The starting design was a helical minibinder of 79 residues, modelled against a VapC family toxin from a type II toxin-antitoxin system of a Candidatus Bathyarchaeota archaeon.

Target sequence: MLARPLLADRDRILVDVNCLAIFLVEDHPGHLCVARELERGLSGHFIPLVLDVVPMRAYWIMTRQWDCDSSQSEKALRHFLDAYPLVEYCPVSKMVLHRAFDLARELHHDPYDTTYLAGALEYRASGIMTTDTDFRRLCRPEHLDYVNPVPPRVLERFAGWRSHPEDSRK

Starting binder sequence: MSELELAKAAAKGFYSEENAELLKKSPDAFAERFREFMKSPEGGKIAEEYKKIGGDSEEAFEGFYFAMLHFFYKLIGER

Co-folded model of the target and the binder:
Amino acid sequence: MLARPLLADRDRILVDVNCLAIFLVEDHPGHLCVARELERGLSGHFIPLVLDVVPMRAYWIMTRQWDCDSSQSEKALRHFLDAYPLVEYCPVSKMVLHRAFDLARELHHDPYDTTYLAGALEYRASGIMTTDTDFRRLCRPEHLDYVNPVPPRVLERFAGWRSHPEDSRK
Amino acid sequence: MSELELAKAAAKGFYSEENAELLKKSPDAFAERFREFMKSPEGGKIAEEYKKIGGDSEEAFEGFYFAMLHFFYKLIGER
Repeated sequence: MLARPLLADRDRILVDVNCLAIFLVEDHPGHLCVARELERGLSGHFIPLVLDVVPMRAYWIMTRQWDCDSSQSEKALRHFLDAYPLVEYCPVSKMVLHRAFDLARELHHDPYDTTYLAGALEYRASGIMTTDTDFRRLCRPEHLDYVNPVPPRVLERFAGWRSHPEDSRK
Repeated sequence: MSELELAKAAAKGFYSEENAELLKKSPDAFAERFREFMKSPEGGKIAEEYKKIGGDSEEAFEGFYFAMLHFFYKLIGER
């Protein structure tokens, strides 16, 4: 349905760092899949939530893991911060961190990942958008929707991917 | 043509100053006008190519619309 729901009726979806970084890098094999789903939220069909540290983590992924140009990566992130007023930025608070450790113990999982789960719960998200398939299991007991816009055959191309590997060859 | 290339082609073919302004004023009317563009002679060629890889369900069309919209915003930024 292309009609936008009323603001009060919109789902709140926490956007994981992998989806933000992929959205910002057109060359990434998951870009189209992520872009069309995130564009739904940026257009008002759901409220995208972003933990406040996530944009800088996306910058690290883009520049360190994918070898994207640092000036262009900064430009893309600054544009994202300024151009999409429907995105809500949520702090990783002391309460989120405590909840993350509790969830990590309960679910027998890395507290780094359960920080996103804790943030989703603290900020009343109904789901998490992520390409990390571990979240299918993590979201279920918390009654959060697992939203992975990237199908398995495309996910297979993620490991070791770098932007313009020809240009980084020296 | 890939789905990405088709989405870019649709955004480029649909782009005009009038449609960019319509997107600002009424995103719902913009979406309906895009639906009509995809039935036009120009947009219909893209729609036929897309059907071969994405199918012709309403769900597939909505996914294509948001892919197109993503690139449409990039064209606005070039102004």

The binder's fifth helix supplied most of the interface. Its E62 and Y65 met the target's N-terminus, F66 and H70 lay against the target helix bearing R36 and E39, and K74 paired with target loop residue E26. From the first helix, E3 and K8 formed salt bridges to target R36 and E26, respectively. All structures and effects on binding were computed rather than measured.

## Candidate 1: D28→G + E62→L

Binder D28, in the third helix, grazed target L2, A3 and R4, while E62 rested against M1 and L2 and hydrogen-bonded to the M1 backbone. Computed binding went down sharply with the paired substitutions, and no reliable pose emerged. Glycine may have loosened its helix and leucine cannot make the side-chain hydrogen bond, but these effects were not separated.

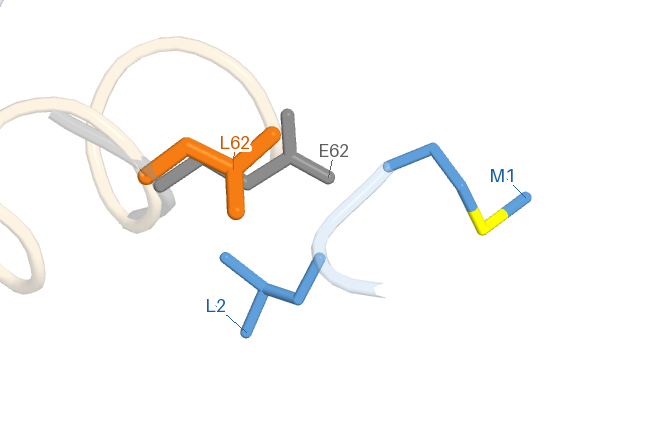
E62→L overlaid on the baseline pose near target M1 and L2, with the old side chain gray, the new one orange and target residues blue. These views use one predicted model apiece and draw its polar contacts as dashes; a bond that most other predictions lack is treated as absent in the text.

## Candidate 2: A67→L

A67, in the binder's fifth helix, only just reached target L32 and R36. Leucine was computed to be highly unfavorable. The binder could not be placed with confidence, perhaps because this baseline did not accommodate the added bulk.

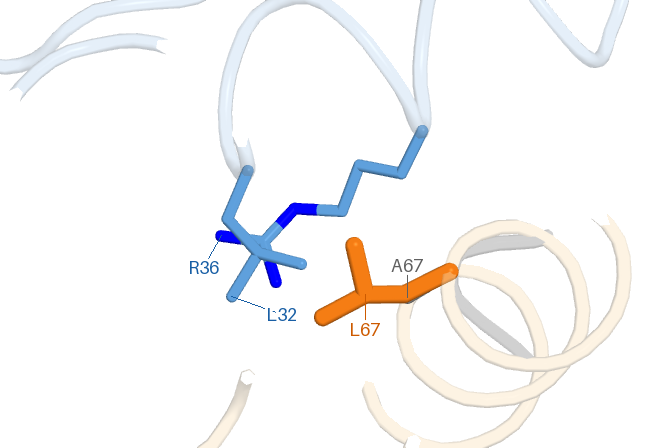
A67→L superimposed on the baseline pose, with target L32 and R36.

## Candidate 3: E62→Q

Glutamine replaced the binder glutamate that held target M1 and L2. Predicted affinity decreased greatly, leaving the pose uncertain. Since glutamine has nearly the same shape, the negative charge probably mattered, plausibly by attracting the target's free amino terminus.

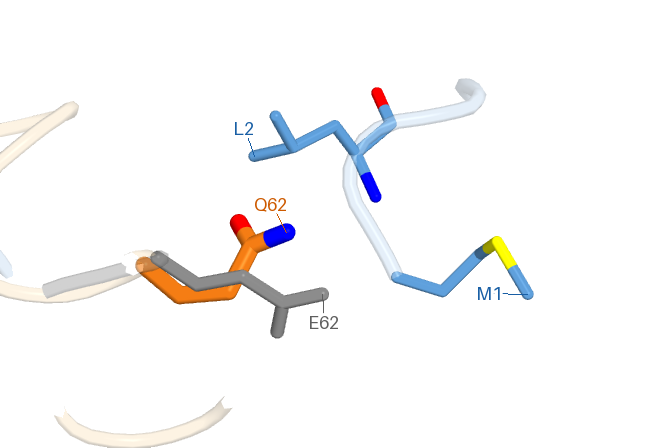
E62→Q laid onto the baseline pose beside target M1 and L2.

## Candidate 4: Y73→H

Binder Y73, late in the fifth helix, leaned against target E39. With histidine there, the modelled interface improved, and the substitution entered the baseline. H73 hydrogen-bonded to E39 and contacted target Y84, although binder L69 lost touch with E39. The smaller polar ring appeared to be a better partner for the carboxylate.

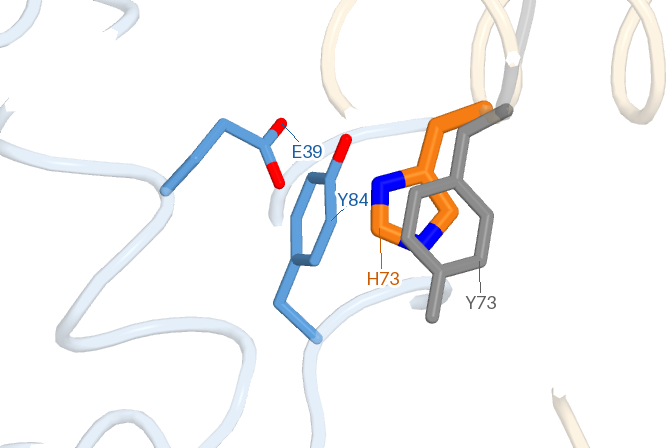
Y73→H with target E39 and Y84.

## Candidate 5: F66→Q

The ring of binder F66 sat among target L2, R36, E39, R40 and H45. Glutamine made the modelled interaction much weaker, and no dependable arrangement was found. Though rich in charged residues, this patch probably offered mainly the hydrocarbon parts of its side chains, which suit a nonpolar ring better than an amide.

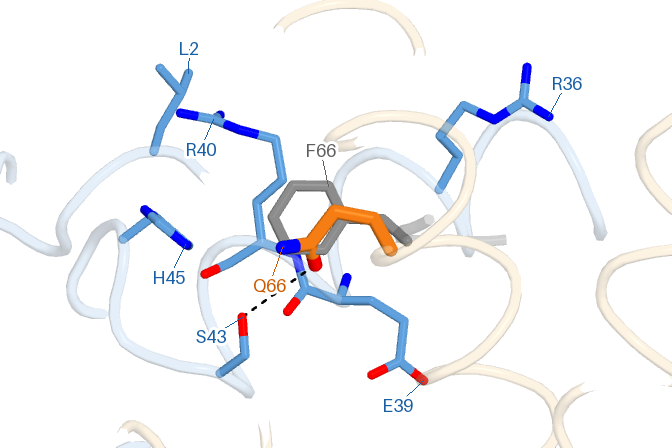
F66→Q amid target L2, R36, E39, R40, S43 and H45.

## Candidate 6: E3→I

Binder E3 lay against target L32 and formed a salt bridge with R36. Computed binding fell steeply with isoleucine, and the binder's position became unclear. A nonpolar side chain might suit L32, but presumably could not make up for the lost charge pair.

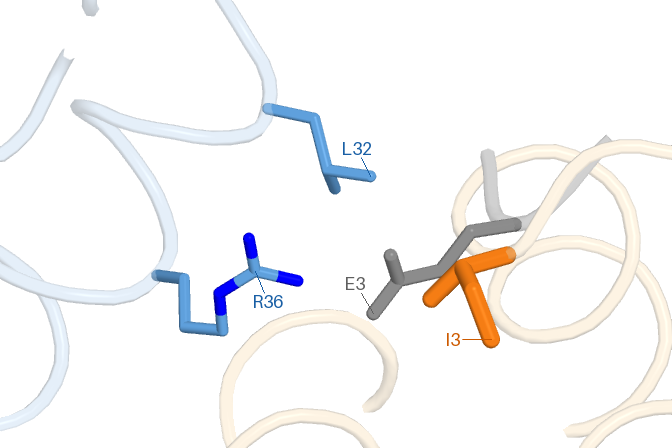
E3→I overlaid on the baseline pose, with target L32 and R36.

## Candidate 7: E62→V + H70→S

Binder E62 engaged target M1 and L2, while H70 nestled among F23, H31, A35 and E39, hydrogen-bonding to H31 and E39. On replacing both, the modelled interface deteriorated severely. V62 retained only L2, and S70 scarcely reached F23, A35 and E39. Binder L69 regained target E39 and K74 hydrogen-bonded to target H31, apparently too little to offset the losses. Neither substitution could be blamed alone.

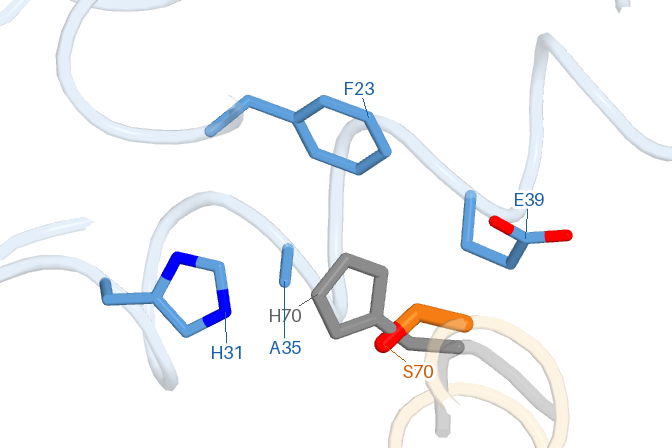
H70→S with target F23, H31, A35 and E39.

## Candidate 8: F71→H

F71, on the binder's fifth helix, rested on target E26. Predicted affinity decreased when it became histidine. H71 only brushed E26, although binder L69 recovered its contact with target E39. The position seemed to need a broad nonpolar surface more than a potential hydrogen-bond donor.

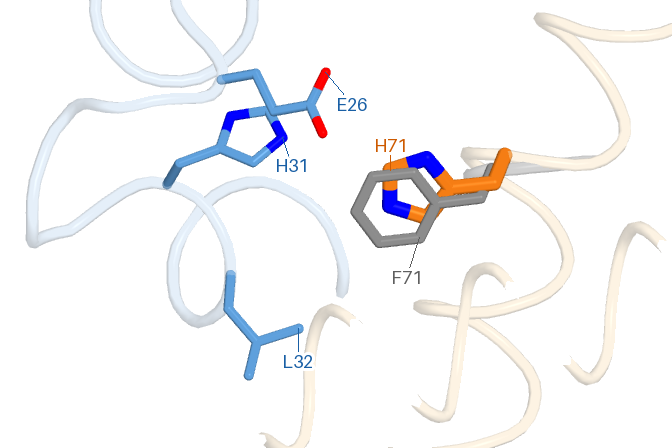
F71→H near target E26, H31 and L32.

## Candidate 9: K74→R

Binder K74 formed a salt bridge with target E26. Arginine left computed binding essentially unchanged, and the baseline kept lysine. R74 preserved the bridge, while at target E39, binder L69 gained contact and H70 lost its hydrogen bond. Either positive side chain appeared adequate.

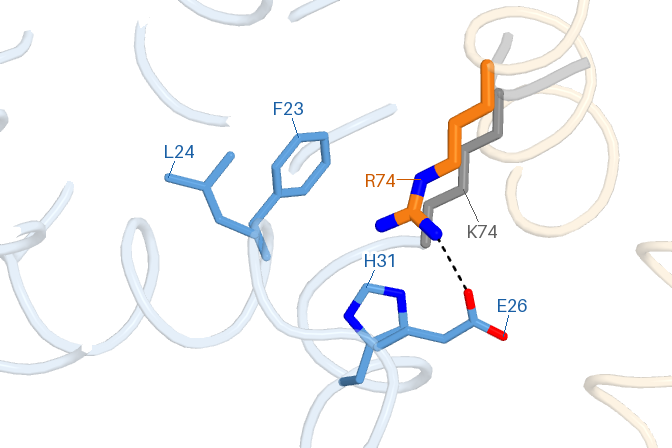
K74→R with target F23, L24, E26 and H31.

## Candidate 10: E3→A + F71→I

These substitutions replaced binder E3, which met target L32 and R36, and F71, which lay on E26. The combination was computed to be strongly unfavorable and yielded no trustworthy pose. Removing either the charge or the ring could have contributed, in keeping with the earlier single substitutions at these positions.

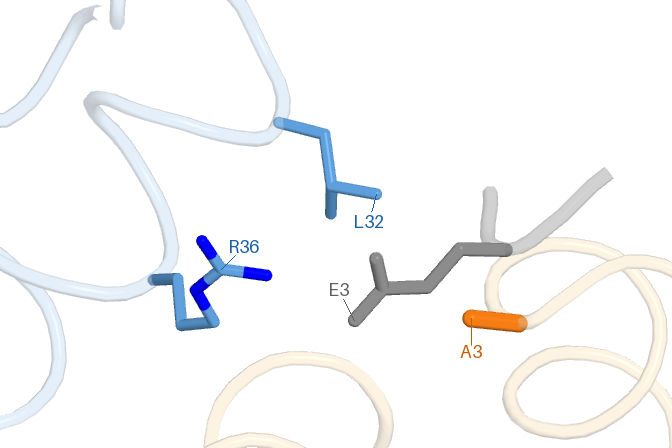
E3→A beside target L32 and R36.

## Candidate 11: L4→K + G77→A

Both binder positions were peripheral: L4 in the first helix skimmed target E26 and L32, and G77 in the fifth lay at the fringe of H79. The modelled interaction got stronger, and both substitutions were carried forward. K4 hydrogen-bonded to the E26 backbone, whereas A77 still hardly reached H79. The new bond may have helped, as may alanine's greater helix propensity, but their shares were unresolved.

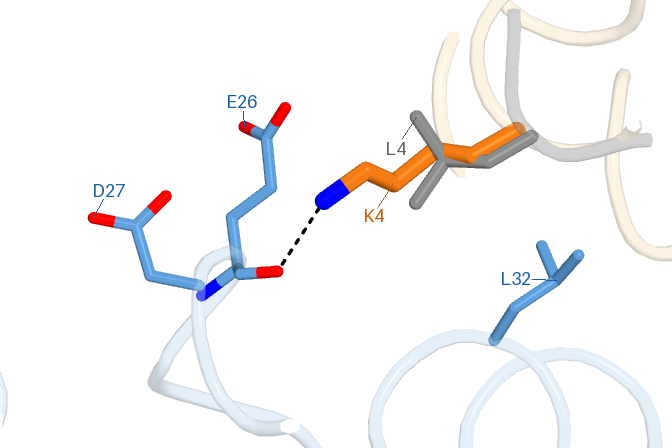
L4→K with target E26, D27 and L32.

## Candidate 12: A67→L

Binder A67, still in marginal contact with target L32 and R36, was changed to leucine in the current baseline. Predicted affinity increased, and L67 was retained. It fitted against both residues, while binder K4 and F71 gained contact with L32, E3 lost it, and A77 settled onto target H79.

Fuller nonpolar packing around L32 was the likely benefit. The same substitution had been highly unfavorable in candidate 2, before H73, K4 and A77 were present. Its effect thus depended on the surrounding sequence, although the contacts did not reveal why.

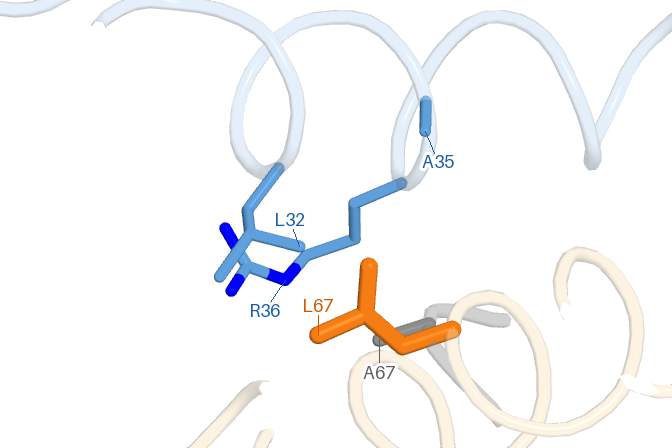
A67→L with target L32, A35 and R36.

## Candidate 13: F66→L

Leucine replaced the binder ring that spanned target L2, R36, E39, R40 and H45. Computed binding went down. L66 kept the helical residues but missed L2 and H45. Binder A31 and Y65 also lost L2, and E62 lost its hydrogen bond to target M1, which now met binder E58, F61 and Y65. The larger ring had probably helped to position the target's N-terminus.

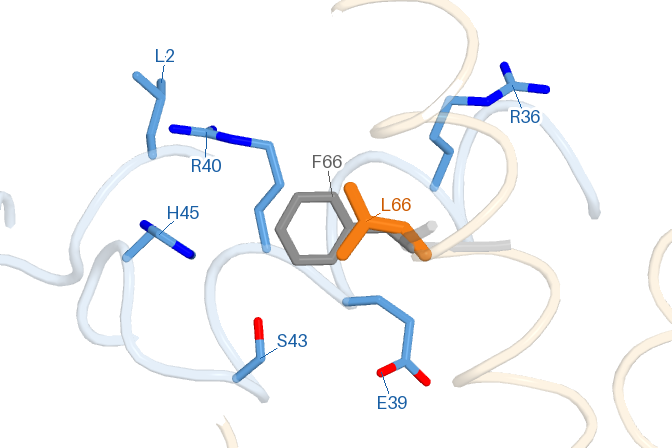
F66→L among target L2, R36, E39, R40, S43 and H45.

## Candidate 14: F66→A

Binder F66, lying between the target's helix and its L2 and H45, was next changed to alanine. The modelled interface deteriorated greatly. A66 reached only R36, and although binder L67 gained target A35, H73 lost its hydrogen bond to E39. A methyl group presumably left most of the site unfilled.

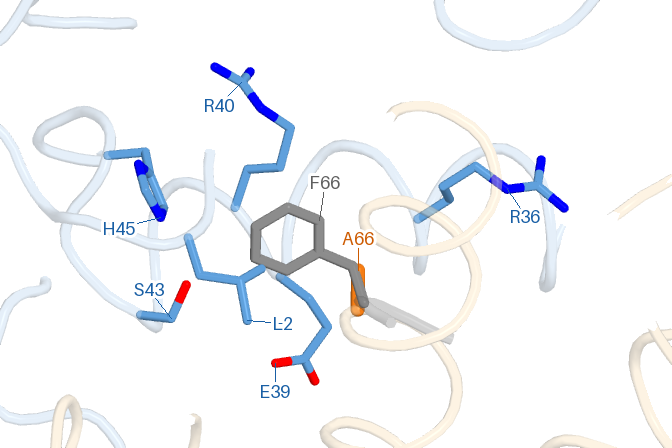
F66→A with target L2, R36, E39, R40, S43 and H45.

## Candidate 15: K4→T + H70→T

Binder K4 now lay against target E26 and L32, while H70 occupied the site formed by F23, H31, A35 and E39. With threonine at both, the modelled interaction became far weaker and no pose was convincing. Threonine is probably too short to reproduce the histidine's hydrogen bonds, and it suits helices poorly, but neither substitution was tested alone.

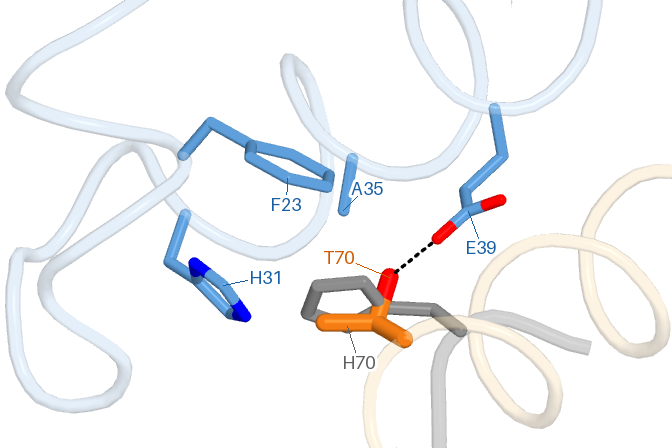
H70→T near target F23, H31, A35 and E39.

## The final design and the target's preferences

The best design was candidate 12, which carried L4→K + A67→L + Y73→H + G77→A and had far higher predicted affinity than the start.

Final binder sequence: MSEKELAKAAAKGFYSEENAELLKKSPDAFAERFREFMKSPEGGKIAEEYKKIGGDSEEAFEGFYFLMLHFFHKLIAER

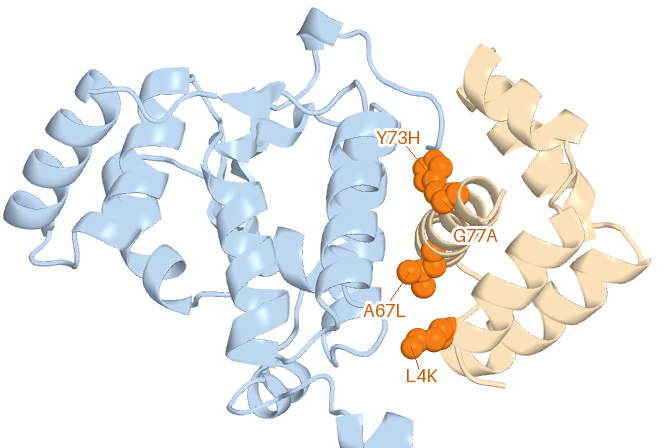
The final complex, with the target pale blue, the binder pale orange and side chains that differ from the start as orange spheres.

The predictions favored a binder helix with a nonpolar center: a large aromatic ring at 66, phenylalanine at 71 and, once the other retained substitutions were present, leucine at 67 against target L32 and R36. Histidines at 70 and 73 supplied hydrogen bonds to target E39, although the case for H70 rested on its contacts and on paired substitutions.

Around this center, the predictions favored complementary charges: glutamate at 3 for target R36, glutamate at 62 for the N-terminus, and lysine or arginine at 74 for E26. Binder K8 and D28 also formed salt bridges in the final model, to target E26 and R4, but were not probed individually, and K4 and A77 were supported only as a pair. The changes to avoid were removing the charge at 3 or 62, making 66 or 71 smaller or more polar, and probably shortening 70.